# Shaping a minibinder against formyltransferase/hydrolase complex subunit C

A leucine projects from a helix of the bacterial formyltransferase/hydrolase complex Fhc subunit C, offering a hydrophobic foothold beside a group of glycine- and arginine-bearing loops. A 73-residue minibinder is modelled against this site. None of the binders described here has been made or assayed, so structures and binding effects alike are predictions.

Target sequence: MSALTLKLKHSLSQRLDMSPFTPAHLAGKKVGEIASIPLWLGNRRVDAAELFAIDGKVTDQIVIQSESDRLDGIGAGMTSGKIMIEGKAGAYLGCGMRDGTIQVSGNVGVAAGCAMQGGHLEIAGNAGDFLGGAITGERQGMRGGIIILKGDAGDRAGDLMRRGTILIGGNCGDYCVSRMVAGTMVVLGQCGEQAGMAMRRGTLILTRPPVSMPATFNDNGRHHLNFLTLLIQSFKDQPPFSNLAERGNQVHRWLGDLSCGGQGEILICY

Starting binder: SMLKKVIARLKGKEPTYDNLEDAFQKTFGEIGKKEGKSEKPVRAEVQESLQWVKDNFNNAKELIDRLTKGVNS

This is the structural model for those sequences.
Amino acid sequence: MSALTLKLKHSLSQRLDMSPFTPAHLAGKKVGEIASIPLWLGNRRVDAAELFAIDGKVTDQIVIQSESDRLDGIGAGMTSGKIMIEGKAGAYLGCGMRDGTIQVSGNVGVAAGCAMQGGHLEIAGNAGDFLGGAITGERQGMRGGIIILKGDAGDRAGDLMRRGTILIGGNCGDYCVSRMVAGTMVVLGQCGEQAGMAMRRGTLILTRPPVSMPATFNDNGRHHLNFLTLLIQSFKDQPPFSNLAERGNQVHRWLGDLSCGGQGEILICY
Amino acid sequence: SMLKKVIARLKGKEPTYDNLEDAFQKTFGEIGKKEGKSEKPVRAEVQESLQWVKDNFNNAKELIDRLTKGVNS
């Protein structure tokens, strides 16, 4: 039996809300019922079959084939199963995800993994601003799960993050882990300005100094941390993050944000 | 390897924070003895590591599954 496959027929001039297409929502539905699922295209409601060629029967294995960056909310609230995106995705990928796996071969938009509570979100391309952040108007970002981004992130990655792990293979923008409450982020590329702004606790792991170290972070010296060894070894099979083992487990530790109690840490690998 | 020792001490046990704490205590304790550390610094490191786990994973099972995957790579 083959995975349920949605192939986008034509480019979109409006944003499409894909949030109805999760394994749990599709469970028990026949192809005809799936084809008739209404989706919001801008302010207009259209049947899924008007937009996608639909094949396959395995509803807990969804494949989306699309070159559009306007497919928003894919995997929102997902609780089980797998979504594979061959191409691009829009905003809010995996927003509020609780469990399951989402894999994307291309770029994604803003707020990927926002309010994520669990599961695995894997992005081979780049992501926009607010990776793992909070839903607009809410005070909690990511609070569980793992986000693996092979490419670059935008600004405010990990904003309001409370728990979980974000691995960034490329660069990230400014305000990385702003207002972080807890959790761990790894950035292998260049981290921008104001990393750790208003960070209360949690850990930002870097392979080089950020563009500038915020004045509210104090030098705490060199450390050899056993849990960092465990973390590095647990991602040994995940390139490019497997390369952290080549650096050893000594770090230059900076403690901040001092305006918020100074219990957060920026760890720079040697 | 520290990872292999931790996983070996968890084999056949329920994936709880208590069992994880015990595995950390025994593993970090062995390393600490070789480095000349007393019990107090080792216990502090175990508690820091448990707090890190709680900050990063929804439960002990999630970490244990991740560590087990790392041993097999």
């Amino acid at each position: 039996m083959s995975a349920l496959t949605l192939k986008l027929k034509h480019s979109l001039s409006q944003r499409l809300d894909m949030s109805p297409f999760t394994p749990a929502h599709l469970a028990g539905k026949k192809v005809g019922e799936i084809a008739s699922i209404p989706l919001w295209l801008g302010n207009r409601r259209v049947d899924a079959a008007e937009l996608f060629a639909i094949d396959g029967k395995v509803t807990d294995q969804i494949v989306i084939q699309s070159e559009s960056d306007r497919l928003d909310g894919i995997g929102a609230g997902m609780t089980s199963g797998k979504i594979m995106i061959e191409g691009k995705a829009g905003a809010y990928l995996g927003c509020g995800m609780r469990d399951g796996t989402i894999q994307v071969s291309g770029n994604v938009g803003v707020a990927a993994g926002c309010a994520m509570q669990g599961g695995h979100l894997e992005i081979a391309g780049n992501a926009g601003d607010f990776l793992g952040g909070a839903i607009t108007g809410e005070r909690q970002g990511m609070r569980g799960g793992i986000i693996i981004l092979k490419g670059d992130a935008g600004d405010r990655a990990g904003d309001l993050m409370r728990r979980g792990t974000i691995l960034i293979g490329g660069n990230c923008g400014d305000y990385c882990v702003s207002r972080m409450v807890a959790g761990t982020m790894v950035v292998l590329g260049q981290c921008g300005e104001q990393a750790g702004m208003a960070m209360r606790r949690g850990t930002l792991i870097l392979t080089r100094p950020p563009v500038s170290m915020p004045a509210t972070f104090n030098d705490n010296g060199r450390h050899h941390l056993n849990f960092l060894t465990l973390l590095i070894q647990s991602f040994k099979d995940q390139p490019p993050f497997s390369n952290l083992a080549e650096r050893g487990n000594q770090v230059h530790r900076w403690l901040g944000d001092l305006s918020c109690g100074g219990q957060g840490e920026i760890l720079i690998c040697y | 390897s520290m990872l292999k020792k931790v996983i070996a001490r968890l084999k056949g046990k329920e994936p709880t924070y208590d069992n994880l704490e015990d595995a950390f205590q025994k593993t970090f304790g062995e390393i600490g003895k070789k480095e000349g550390k007393s019990e107090k610094p080792v216990r502090a490191e175990v508690q820091e590591s448990l707090q890190w786990v709680k900050d990063n994973f929804n439960n002990a099972k999630e970490l244990i599954d991740r560590l087990t995957k790392g041993v097999n790579s």

That leucine, target Leu230, meets binder Met2 and Phe24. Binder helix 3 reaches from target Asn226 to the loops around Gly164 and Gly183, while helix 4 lies against target Ser234 and Phe235. Each step makes one mutation in the template, meaning the best design so far.

## Step 1: E45L

Binding is computed for the E45L variant, and the result is a loss relative to the template. Binder Glu45, on helix 3, packs against target Asn226 and hydrogen-bonds to its side chain and backbone. A leucine side chain can form neither bond, which may explain why the variant has no reliable pose. Glu45 stays.

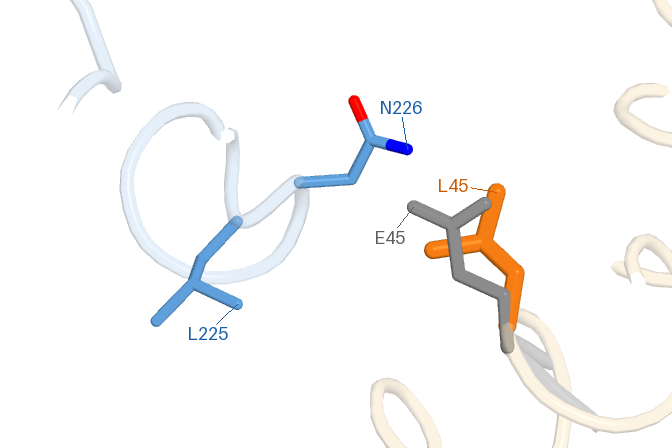
E45L, with the old side chain in gray, the new one in orange and target Leu225 and Asn226 in blue. Here and below, any dashes link polar atoms that lie close in one sampled model; the description keeps to bonds found in a majority of the models.

## Step 2: L67K

The binder bearing L67K is predicted to underperform the template by a wide margin. Binder Leu67, on helix 4, only grazes target Leu230 and Ser234, yet the lysine variant cannot be placed with confidence. A charge may be costly in these partly hydrophobic surroundings. Leu67 is retained.

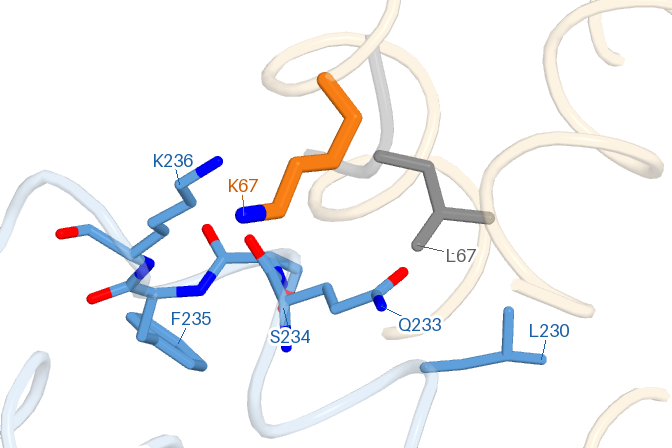
L67K laid onto the template's pose, near target Leu230, Gln233 and Ser234.

## Step 3: S49D

Introducing S49D sharply lowers the binder's predicted affinity. Ser49, on binder helix 3, lightly contacts target Phe227, and no dependable pose emerges with aspartate. A larger, charged group probably fits poorly beside the aromatic ring, and the mutation is dropped.

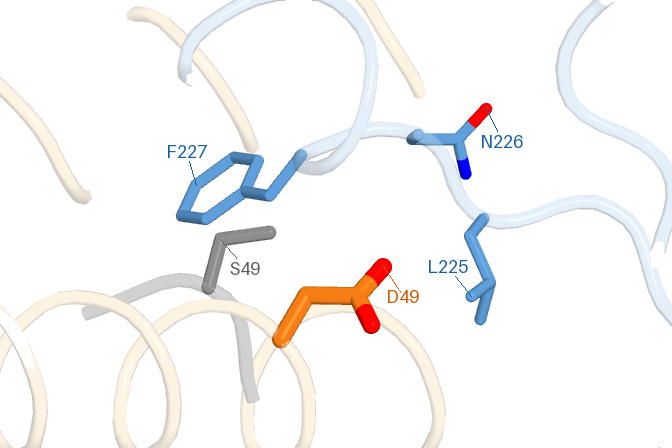
S49D beside target Leu225, Asn226 and Phe227.

## Step 4: L3F

For L3F, the computed result is parity with the template. On binder helix 1, phenylalanine rests against target Gln233 as leucine does, but the backbone hydrogen bond to that residue disappears. New contacts from binder Leu67 to target Gln233, Ser234 and Lys236 may compensate. The template is unchanged.

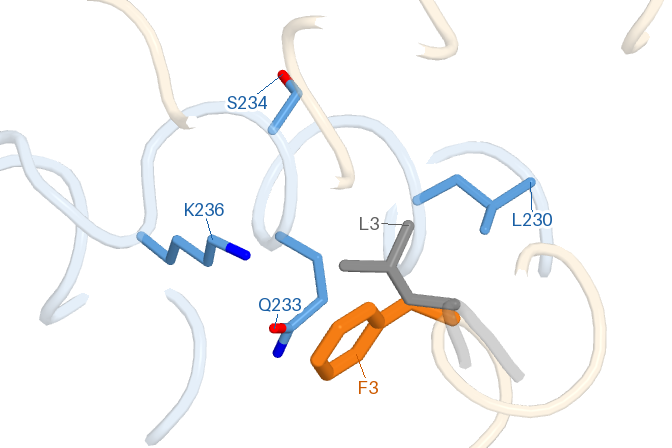
L3F with target Leu230, Gln233, Ser234 and Lys236.

## Step 5: L63F

The binder bearing L63F is predicted to outperform the template greatly. Leu63, on binder helix 4, has no consistent target contact, whereas phenylalanine just reaches target Leu230. Binder Leu3 also gains packing there, while binder Asp55 loses contact with target Ala182. These small shifts hardly explain the gain, though the ring might improve the binder's own packing. This variant becomes the template.

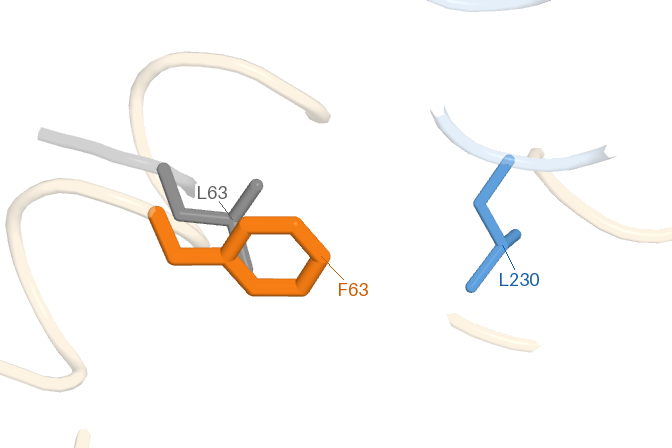
L63F next to target Leu230.

## Step 6: N56Q

Introducing N56Q lowers the modelled affinity. Asn56, on binder helix 3, lies against target Gly183 and hydrogen-bonds to Thr184. Glutamine keeps these interactions and adds bonds to target Gly164 and Thr165, so the contacts do not account for the loss. The longer side chain may be harder to accommodate. Asn56 remains in the template.

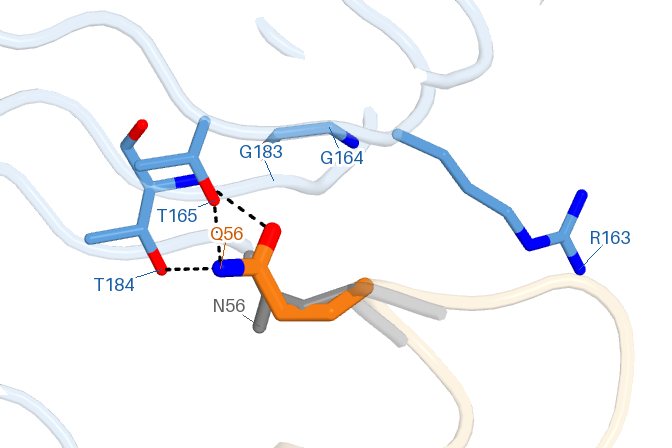
N56Q among target Gly164, Thr165, Gly183 and Thr184.

## Step 7: K69Q

Predicted binding for K69Q is level with the template. Lys69, on binder helix 4, only brushes target His120, and glutamine finds no lasting partner, suggesting a peripheral position. Binder Leu3 gains contact with target Ser234 as binder Ser73 loses contact with target Asp237. The mutation is not kept.

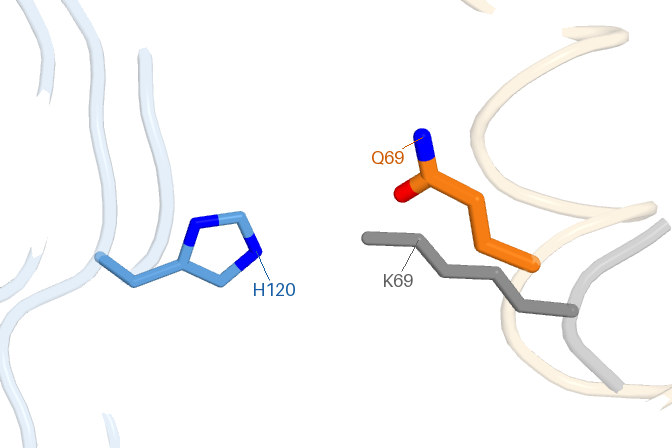
K69Q near target His120.

## Step 8: N56L

The binder bearing N56L is expected to fall far short of the template. Leucine is close to asparagine in size but lacks the amide that bonds to target Thr184, and the variant has no trustworthy pose. This part of helix 3 appears to need a polar group, and the template stands.

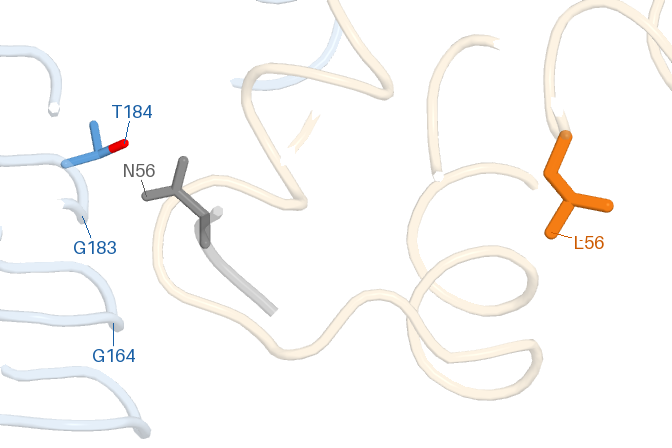
N56L laid onto the template's pose, with target Gly164, Gly183 and Thr184.

## Step 9: G70A

Introducing G70A leaves predicted affinity about the same. On binder helix 4, alanine preserves the backbone hydrogen bond to target Lys236 and adds packing against Ser234. There seems to be room for a methyl group but little reward, so Gly70 stays.

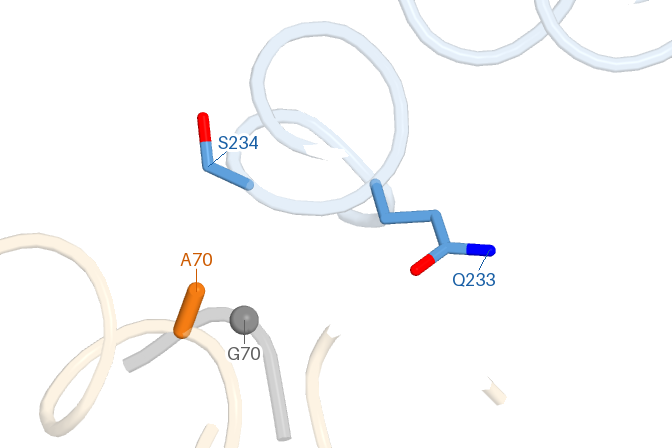
G70A beside target Gln233 and Ser234.

## Step 10: G70Q

Binding is modelled for G70Q, and the result is parity with the template. Glutamine keeps the backbone bond, packs against target Ser234 and Lys236, and hydrogen-bonds to Asp237. Binder Phe28 and Ser73 lose contacts, possibly offsetting these additions. The template keeps its glycine.

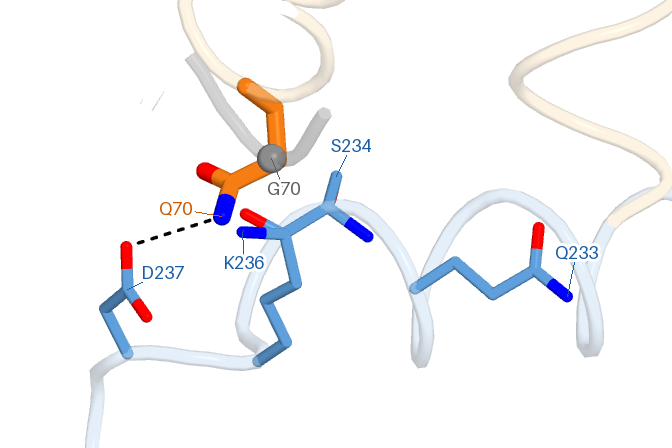
G70Q with target Ser234, Lys236 and Asp237.

## Step 11: N56T

The binder bearing N56T far outperforms the template in the predictions. Threonine gives up asparagine's contacts with target Gly183 and the Thr184 backbone but still bonds to the Thr184 side chain. New backbone-to-backbone hydrogen bonds join binder Thr56 to target Gly164 and binder Asp55 to target Gly183, and Asp55 regains packing against target Ala182. A compact polar side chain plausibly lets the main chains settle together. N56T joins L63F in the template.

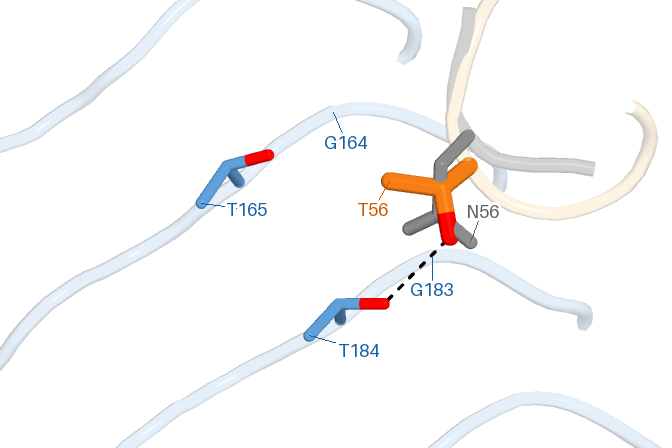
N56T among target Gly164, Thr165, Gly183 and Thr184.

## Step 12: K54N

Introducing K54N roughly preserves the computed affinity. This helix 3 position bonds to target Arg163 through its backbone, which probably explains why either side chain serves. Binder Glu45 loses part of its contact with target Asn226 at no evident cost. Lys54 is retained.

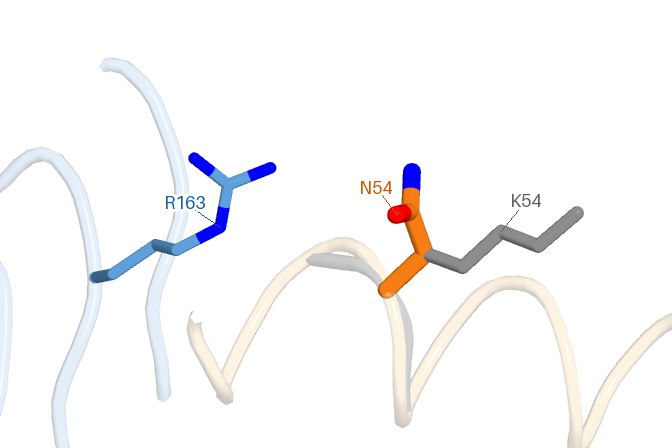
K54N next to target Arg163.

## Step 13: T56Y

For T56Y, the predicted result is a large loss relative to the template. Tyrosine abandons threonine's bonds to target Gly164 and Thr184 and meets Ile146, Phe235 and Gln238 instead. The binder shifts, breaking the salt bridge from its Glu48 to target Arg253. The ring is probably too bulky for the original niche, and Thr56 stays.

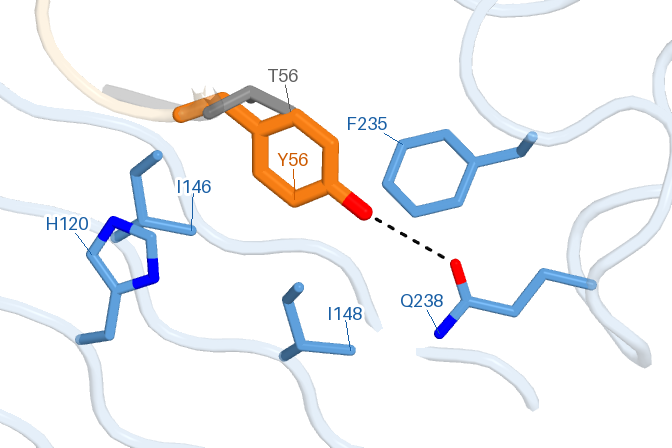
T56Y with the template laid onto the new pose, near target Ile146, Phe235 and Gln238.

## Step 14: S1N

The binder bearing S1N is predicted to perform like the template. Asparagine makes fuller contact with target Gln233 than serine does, but a likely mobile chain end may profit little from it. The mutation is set aside.

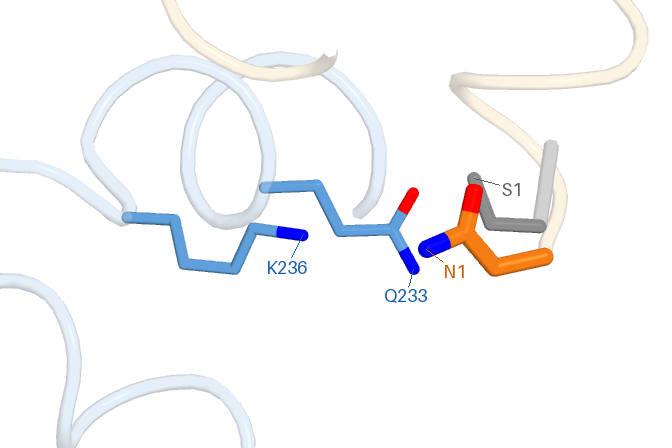
S1N near target Gln233 and Lys236.

## Step 15: L3P

Introducing L3P raises the predicted affinity. Proline lacks the amide hydrogen for leucine's backbone bond to target Gln233, but it keeps the packing against Leu230 and Gln233 and adds Thr229. Binder Trp52 and Phe63 now also press against target Leu230, and binder Asn58 bonds to the backbone of target Gln117, although binder Glu45 loses some contact with target Asn226. Proline is often accepted in a helix's first turn and may steady helix 1 here. L3P enters the template.

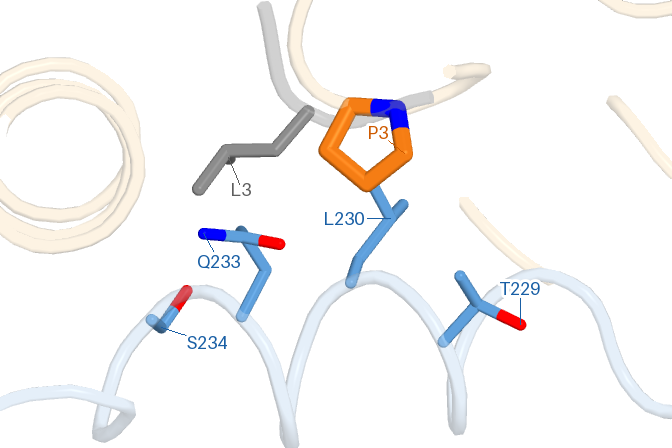
L3P with target Thr229, Leu230, Gln233 and Ser234.

## Step 16: R66K

Computed binding for R66K shows a loss against the template. Both residues reach from helix 4 to target Ser234 and Phe235, but only arginine hydrogen-bonds to the Ser234 backbone and forms a salt bridge with target Asp237. Its broad guanidinium group apparently supplies a geometry that charge alone cannot replace. Arg66 is kept.

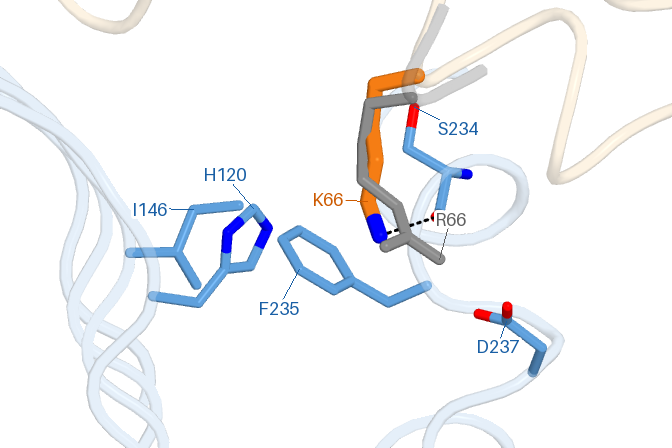
R66K beside target Ser234, Phe235 and Asp237.

## Step 17: W52K

The binder bearing W52K is expected to perform much like the template. Trp52, on binder helix 3, hydrogen-bonds to target Thr184 and covers Phe227, Leu230 and Leu231. Lysine retains only the Phe227 contact and sits near the like-charged target Arg253, but a new salt bridge to target Glu265 may make up the difference. Trp52 remains.

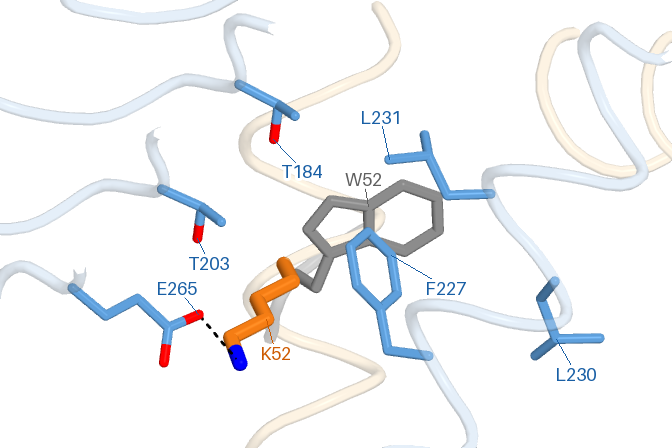
W52K among target Thr184, Phe227, Leu230, Leu231 and Glu265.

## What this target wants from a binder

The best design carries L3P, N56T and L63F. It has a confidently modelled interface and is predicted to bind far better than the starting binder.

Final binder: SMPKKVIARLKGKEPTYDNLEDAFQKTFGEIGKKEGKSEKPVRAEVQESLQWVKDTFNNAKEFIDRLTKGVNS

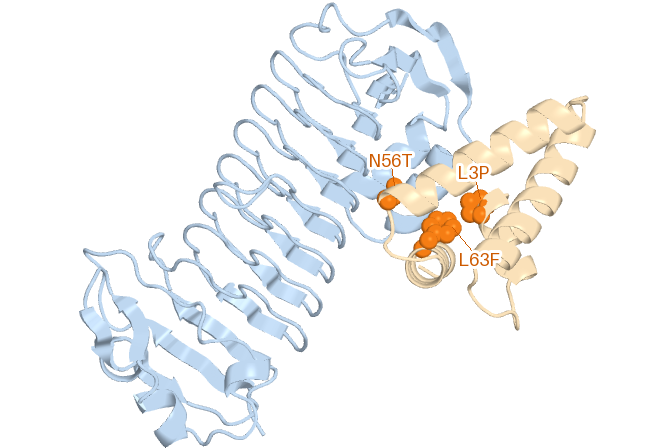
The final complex, with the target in pale blue, the binder in pale orange and the side chains from L3P, N56T and L63F as orange spheres.

The predictions favor a hydrophobic cluster around target Leu230, supplied by binder Met2, Pro3, Phe24, Trp52, Phe63 and Leu67. Proline at position 3 and phenylalanine at 63 both improve on leucine. Beside target Gly164 and Thr184, the preference is for a small polar residue at binder position 56. Threonine fares best, glutamine trails asparagine, and leucine and tyrosine are heavily penalized.

The predictions also favor keeping binder Glu45 for hydrogen bonding to target Asn226, and binder Arg66 for target Ser234 and Asp237. Binder Glu48 and Asp55 form salt bridges with target Arg253 and Arg201, respectively, though no step tests them. Aspartate at binder position 49 and lysine at 67 are strongly disfavored, whereas lysine at 52, which finds an opposite charge, is tolerated. The mutations tried at binder positions 1, 54, 69 and 70 make little predicted difference, even when they add contacts.